User: The target is Photosystem II Psb27 protein from Fistulifera solaris.

Target sequence: MVKRTILLLAALTASTSAFTPLQTDTARRNFLQNTATAGAALVLLPTAPAWAELEVPPQSTEYTFPTDWGLTFKYEEDAAKVRKHMLIATALAKGAPDMEDFGKNLKKEMVDFVSYYRRFPKVAGKPSFSTLYTSINVVAGHYTSYGYKYPLPEKRRKRLYQEYAEIEKSLKRGR

Starting minibinder: GVSDLTEDEKDLFKDVMAGERFFLMVEYDKDGSGRLSPEQQRAFEREFADRMREAVERIARRRQ

Here is the predicted structure of the unmutated complex.
Amino acid sequence: MVKRTILLLAALTASTSAFTPLQTDTARRNFLQNTATAGAALVLLPTAPAWAELEVPPQSTEYTFPTDWGLTFKYEEDAAKVRKHMLIATALAKGAPDMEDFGKNLKKEMVDFVSYYRRFPKVAGKPSFSTLYTSINVVAGHYTSYGYKYPLPEKRRKRLYQEYAEIEKSLKRGR
Amino acid sequence: GVSDLTEDEKDLFKDVMAGERFFLMVEYDKDGSGRLSPEQQRAFEREFADRMREAVERIARRRQ
């Protein structure tokens, strides 16, 4: 039985490994019960299958405070940047250093991003924008309701991580 | 409408609309006072209703 706060790096598609020691299928199966990964400064989530619930990465008080705030006015770059900063926000535990300043910076960046890009039909019609806009509303709503020092609850974090994976996938496809 | 959403979708809708209210307030409250004129309040309410309809559609489109 594995009962650890384990950050799973597992990206499982529709396939699930059966335990089969005869044939090596190790590329698709990690020893998940024995792999313990502390949350890195940036948490990357795989795309989750609809029937399998992703394990929510553990929160951490350790992170690198970003220095790349603000828009470059290139959509794919700005969307990826906002997503990256929101990933950090989603991983923060209570008591993380400078969490309030981080939250204020992220909120401003999200406001600037939405205000600038939503008015362009070619951007507003993109799946990446639709998904990111939904995520932004959730995080901004959380900050408005609870302030910057209160971490996102697990149910919201679970959904947000799924959306961040979708956004990354869409951006790689130019969508 | 909202009644057509699943329970998980309704929870998401509530979260989304909290964000939409914030963004609308940023857009309308240019002087930072937190107060809108009666004309602004009516415009805010009309746009908020539009965003609710759009959010329902956006959330529903995410279905598998």
């Amino acid at each position: 039985m594995v009962k650890r706060t384990i950050l799973l790096l597992a990206a499982l598609t529709a396939s699930t490994s059966a335990f089969t020691p005869l044939q090596t299928d190790t590329a698709r199966r990690n020893f998940l019960q024995n792999t313990a990964t502390a949350g890195a400064a940036l948490v990357l989530l795989p795309t989750a299958p609809a029937w399998a619930e992703l394990e929510v990465p553990p929160q951490s008080t350790e992170y690198t405070f970003p220095t790349d705030w603000g828009l470059t006015f290139k959509y794919e770059e700005d969307a990826a940047k906002v997503r990256k900063h929101m990933l950090i926000a989603t991983a923060l535990a209570k008591g993380a250093p400078d969490m309030e300043d981080f939250g204020k910076n992220l909120k401003k960046e999200m406001v600037d991003f939405v205000s600038y890009y939503r008015r362009f039909p070619k951007v507003a019609g993109k799946p990446s924008f639709s998904t990111l806009y939904t995520s932004i509303n959730v995080v901004a709503g959380h900050y408005t309701s609870y302030g910057y020092k209160y971490p996102l609850p697990e149910k919201r974090r679970k959904r947000l991580y799924q959306e961040y994976a979708e956004i990354e996938k869409s951006l790689k496809r130019g969508r | 409408g909202v009644s057509d959403l699943t329970e998980d979708e309704k929870d998401l809708f509530k979260d989304v609309m909290a964000g939409e209210r914030f963004f609308l307030m940023v857009e309308y409250d240019k002087d930072g006072s937190g107060r809108l004129s009666p004309e602004q309040q009516r415009a805010f309410e009309r746009e908020f209703a539009d965003r609710m309809r759009e959010a329902v559609e956006r959330i529903a489109r995410r279905r598998q």

Expert: All structures and binding effects here are computed, not measured.

User: The first trial is F22L+F23N in the binder. F22 packs against target K107, V111 and A140, and F23 against M110, V111, V114, I136, N137 and A140. Is predicted binding up, down or flat?

Expert: Down sharply, with no reliable pose. Removing both rings probably leaves this largely hydrophobic patch poorly covered. The start remains the baseline.

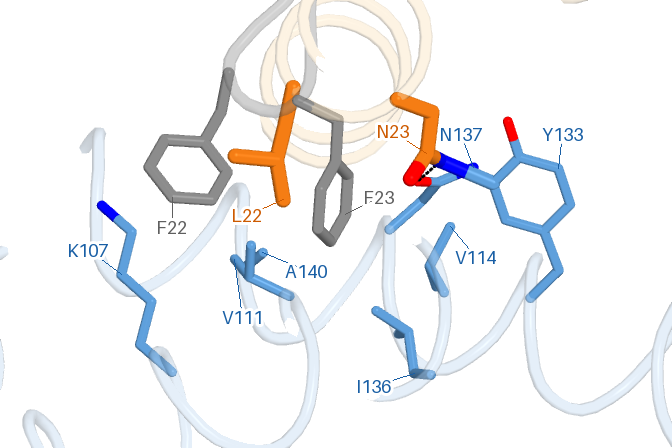
F22L+F23N near target V111, V114 and A140, with old side chains gray, new ones orange and target residues blue. In every panel, a dashed line is a polar contact in that particular model; the discussion ignores those that don't recur across predictions.

User: Binder V16 touches target N137, and E20 hydrogen-bonds to Y133 and N137. Is predicted binding lost with V16N+E20F?

Expert: Yes, it declines steeply, and the model cannot place the binder confidently. Phenylalanine cannot make glutamate's side-chain hydrogen bonds, though V16N may also contribute.

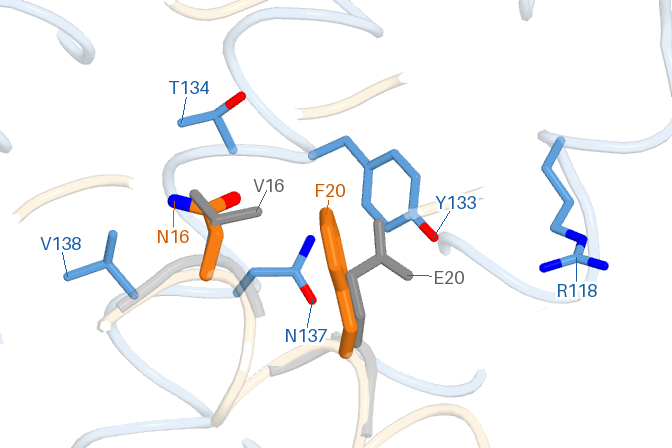
V16N+E20F near target Y133, T134 and N137.

User: Binder L12 rests against target T134 and R159; E39 has no steady contact. Assess whether L12H+E39A is likely to gain or lose affinity.

Expert: Likely neither, so the baseline stays. H12 hydrogen-bonds to target R159 and E163, perhaps offsetting its lost packing on T134. A39 stays uninvolved.

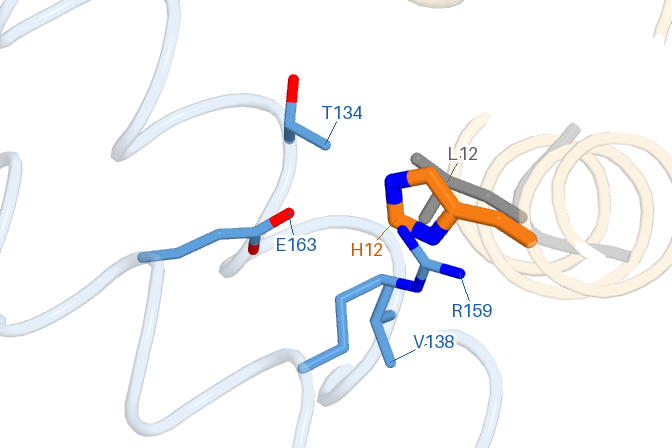
L12H near target T134, R159 and E163.

User: Any predicted binding penalty from L12I+A18P? Besides L12's contacts, this involves binder A18, which grazes target G141.

Expert: None, and no bonus either, so neither replacement is kept. I12 touches only target R159, and P18 settles against G141, while binder F22 and R58 lose some contacts. The gains and losses may cancel.

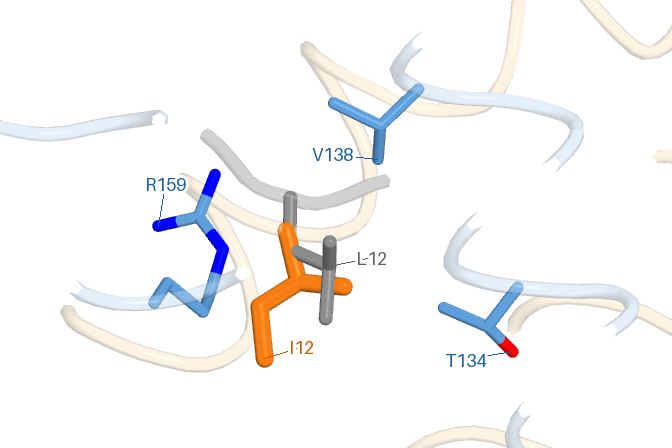
L12I near target T134, V138 and R159.

User: Binder F23 covers the hydrophobic patch, and R51, on the second helix, sits near the like-charged target R118. Is F23L+R51Y tolerated in the predictions?

Expert: No, much of the predicted affinity is lost, and no dependable pose emerges. Leucine may be too small to stand in for the ring, but tyrosine's effect is not separated out.

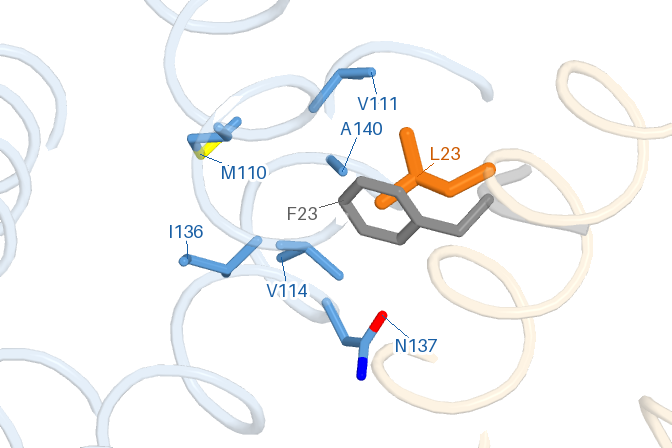
F23L, overlaid on the baseline pose, near target M110, V114 and I136.

User: E20G+F22N replaces the binder's hydrogen-bonding glutamate and the ring against target V111. Is modelled binding up, down or flat?

Expert: Far down, with the placement uncertain. Glycine has no side chain to bond with and can loosen a helix, while asparagine is a poor match for a hydrophobic surface. Either could be responsible.

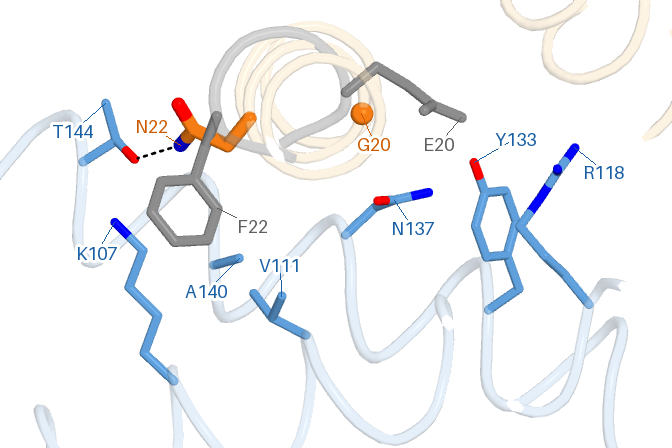
E20G+F22N near target V111, Y133, N137 and A140.

User: Is predicted binding lost with L12A+E20N? The old residues touch target T134 and R159, and Y133 and N137, respectively.

Expert: Yes, it drops heavily, leaving no trustworthy pose. Both side chains shorten, plausibly costing packing at binder position 12 and reach at 20.

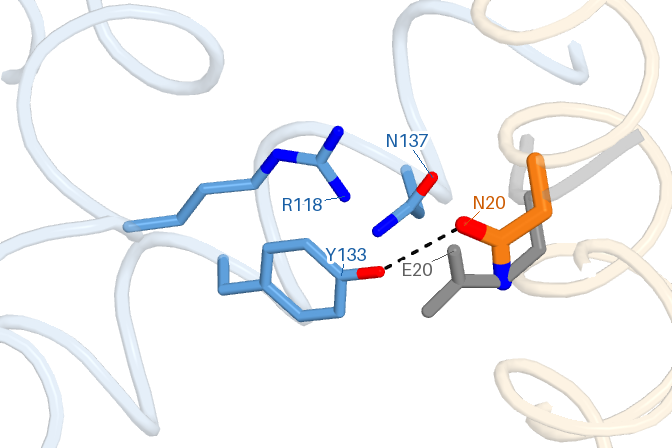
E20N near target R118, Y133 and N137.

User: Binder A18 only brushes target G141, and E27 has no lasting contact. Assess the likely affinity of A18R+E27K.

Expert: It is likely to gain affinity, and becomes the baseline. R18 reaches target S145 with a hydrogen bond, despite approaching the positive R156. K27 makes no steady contact. The new bond may help, but so might the shift in overall charge.

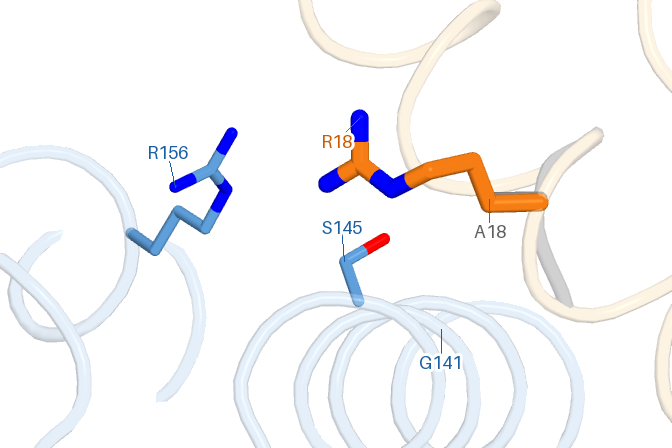
A18R near target G141, S145 and R156.

User: Binder L12 lies against target T134 and R159, and R62 forms a salt bridge with E163. Any predicted penalty from L12H+R62M?

Expert: None; it's a predicted bonus, and both replacements join the baseline. H12 retains that packing and hydrogen-bonds to target E163, while M62 lies against T131 and T134. L12H made little difference alongside E39A, so the benefit may come from methionine or from the pairing, with histidine taking over E163.

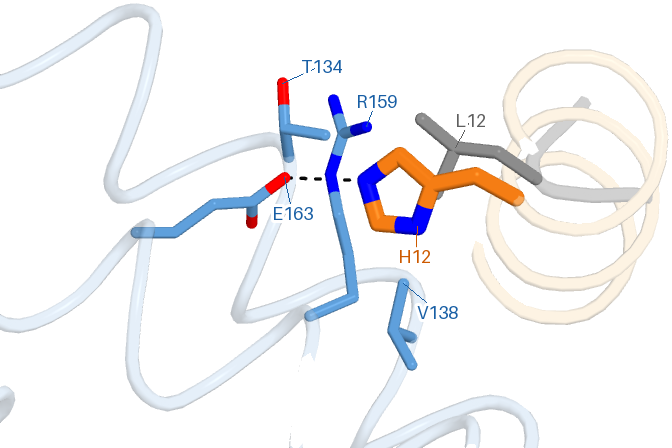
L12H near target T134, R159 and E163.

User: Is H12L+F23Y tolerated without loss of predicted affinity? Binder H12 bonds to target E163, and F23 sits against V111, V114 and I136.

Expert: No, the predicted loss is large, with no convincing pose. Leucine was accommodated earlier, so tyrosine's hydroxyl may fit the patch poorly. However, the reversion also removes the bond to target E163.

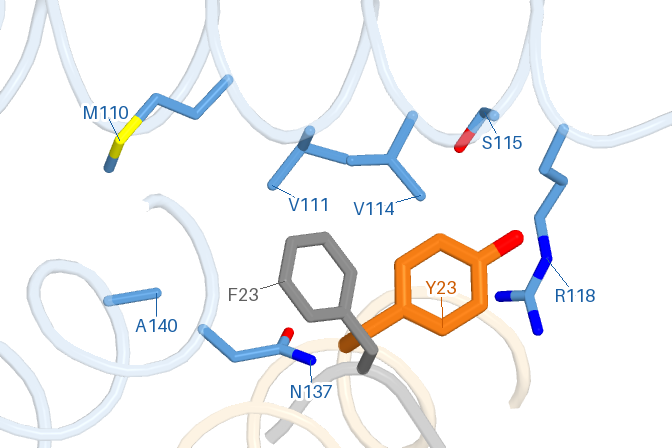
F23Y near target V111, V114 and A140.

User: Binder R51 is near target R118, while R58 packs against S130 and Y133 and hydrogen-bonds to T134. Is predicted binding up, down or flat after R51K+R58A?

Expert: Down, though less drastically. K51 skims target Y133, A58 hardly reaches S130 and T134, and binder M62 loses its packing. Despite new hydrogen bonds elsewhere, the second helix seems less well seated.

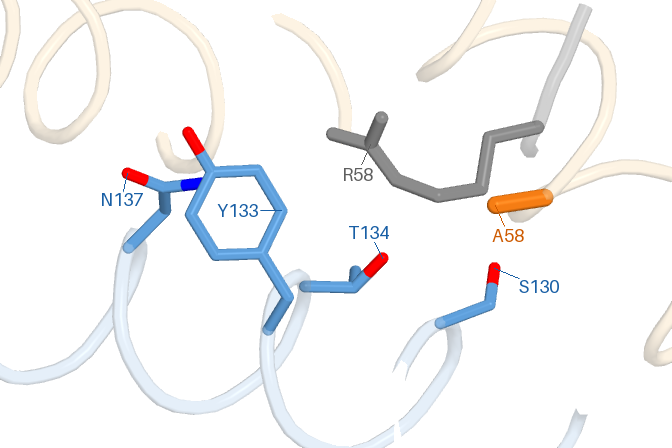
R58A near target S130, Y133 and T134.

User: Binder E20 and R58 both touch target Y133, and bond to N137 and T134 respectively. Is modelled binding lost with E20T+R58Q?

Expert: Yes, it falls steeply, and the pose is unresolved. Both replacements are shorter and uncharged, so they may fail to sustain that polar network.

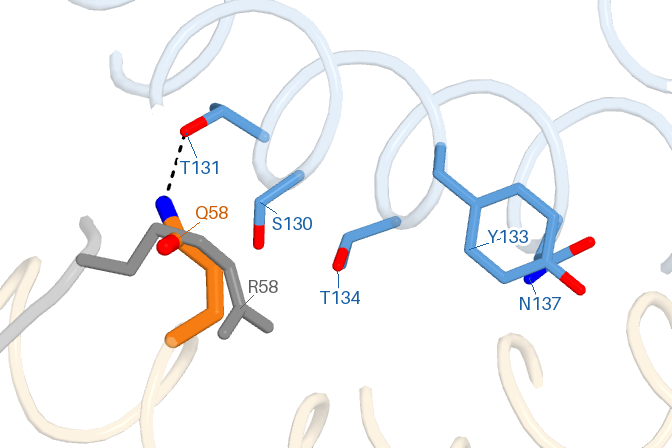
R58Q near target S130, Y133 and T134.

User: Assess the likely affinity of E20N+R51Y, which changes the binder's partner for target Y133 and N137 and its arginine beside R118.

Expert: It is likely to lose a great deal. N20 keeps a hydrogen bond to target Y133 and a backbone one to N137, but loses the other N137 bond and its packing. Y51 touches Y133 and bonds to T134, which apparently does not compensate, and may itself disturb the fit.

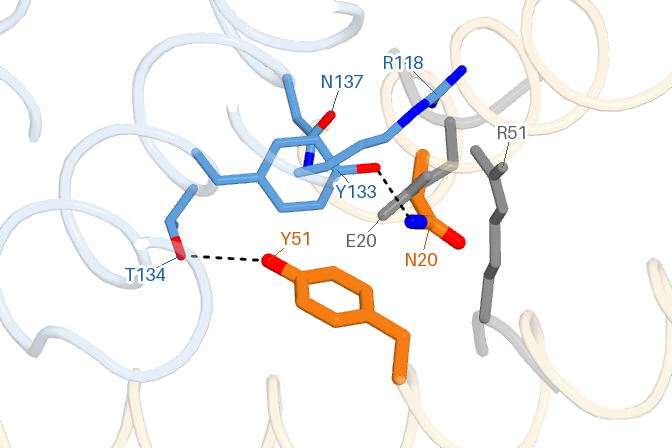
E20N+R51Y near target Y133, T134 and N137.

User: Binder R18 now lies against target G141, near R156, and E20 holds Y133 and N137. Any predicted penalty from R18W+E20D?

Expert: Yes, a heavy one, without a credible pose. Aspartate preserves the charge, hinting that reach matters at position 20, although bulky tryptophan could also be at fault.

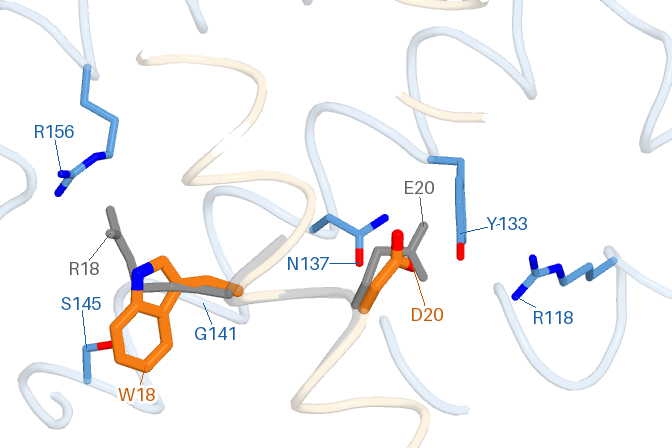
R18W+E20D, overlaid on the baseline pose, near target Y133, N137 and G141.

User: Binder F22 contacts target K107, V111 and A140; E54 has no steady partner. Is F22W+E54N predicted to be tolerated?

Expert: No, predicted affinity falls a long way. W22 keeps those contacts and adds target T144, and N54 remains unengaged. Yet binder V16 loses its packing on N137, and E20 a hydrogen bond to it, so the larger ring may displace the helix.

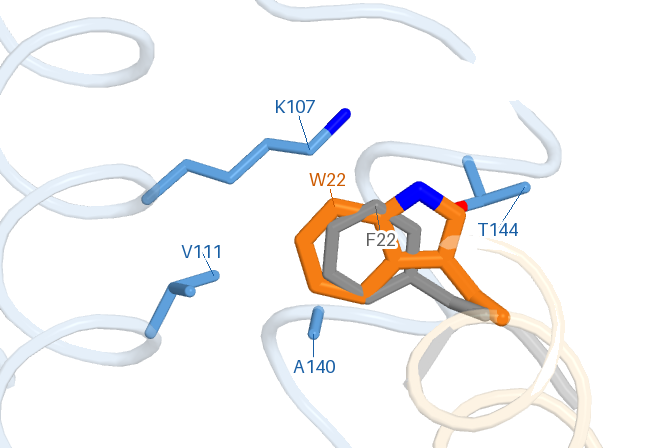
F22W near target K107, V111, A140 and T144.

User: Binder D15 touches target V138 and forms a salt bridge with R156, and F23 fills the hydrophobic patch. Is predicted binding up, down or flat after D15S+F23I?

Expert: Down by a wide margin. S15 keeps the packing but trades the salt bridge for a hydrogen bond. I23 only skims target V114, I136 and their neighbors, suggesting that a branched side chain cannot substitute for the flat ring.

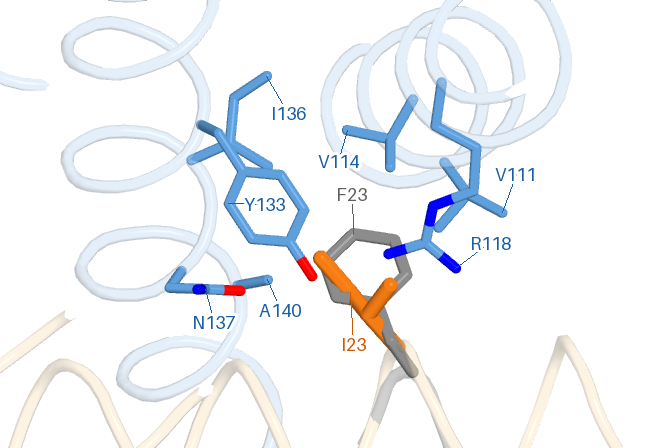
F23I near target V114, I136 and N137.

User: Which design is best overall, and what does this target want?

Expert: The best carries L12H+A18R+E27K+R62M and is predicted to bind far better than the start, with a confidently modelled interface.

Final sequence: GVSDLTEDEKDHFKDVMRGERFFLMVKYDKDGSGRLSPEQQRAFEREFADRMREAVERIARMRQ

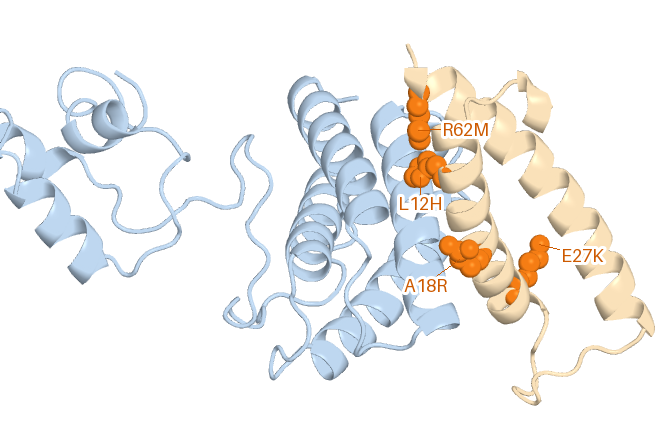
The final complex, with the target pale blue, the binder pale orange and the changed side chains as orange spheres.

The predictions favor phenylalanines at binder positions 22 and 23, over the target patch around V111, V114 and A140, and glutamate at 20 for Y133 and N137. Acidic D8, D11 and D15 complement target K155 and R156. On the second helix, they favor a long polar R58 against target S130, Y133 and T134.

The modelled gains come at the margins: R18 by target G141, introduced with K27, and H12 bonding to E163, introduced with M62 against T131 and T134.

The predictions argue against shortening or replacing E20, and against smaller, larger or more polar residues at 22 and 23. Every trial changing one of these three fares far worse, though paired replacements leave individual contributions uncertain.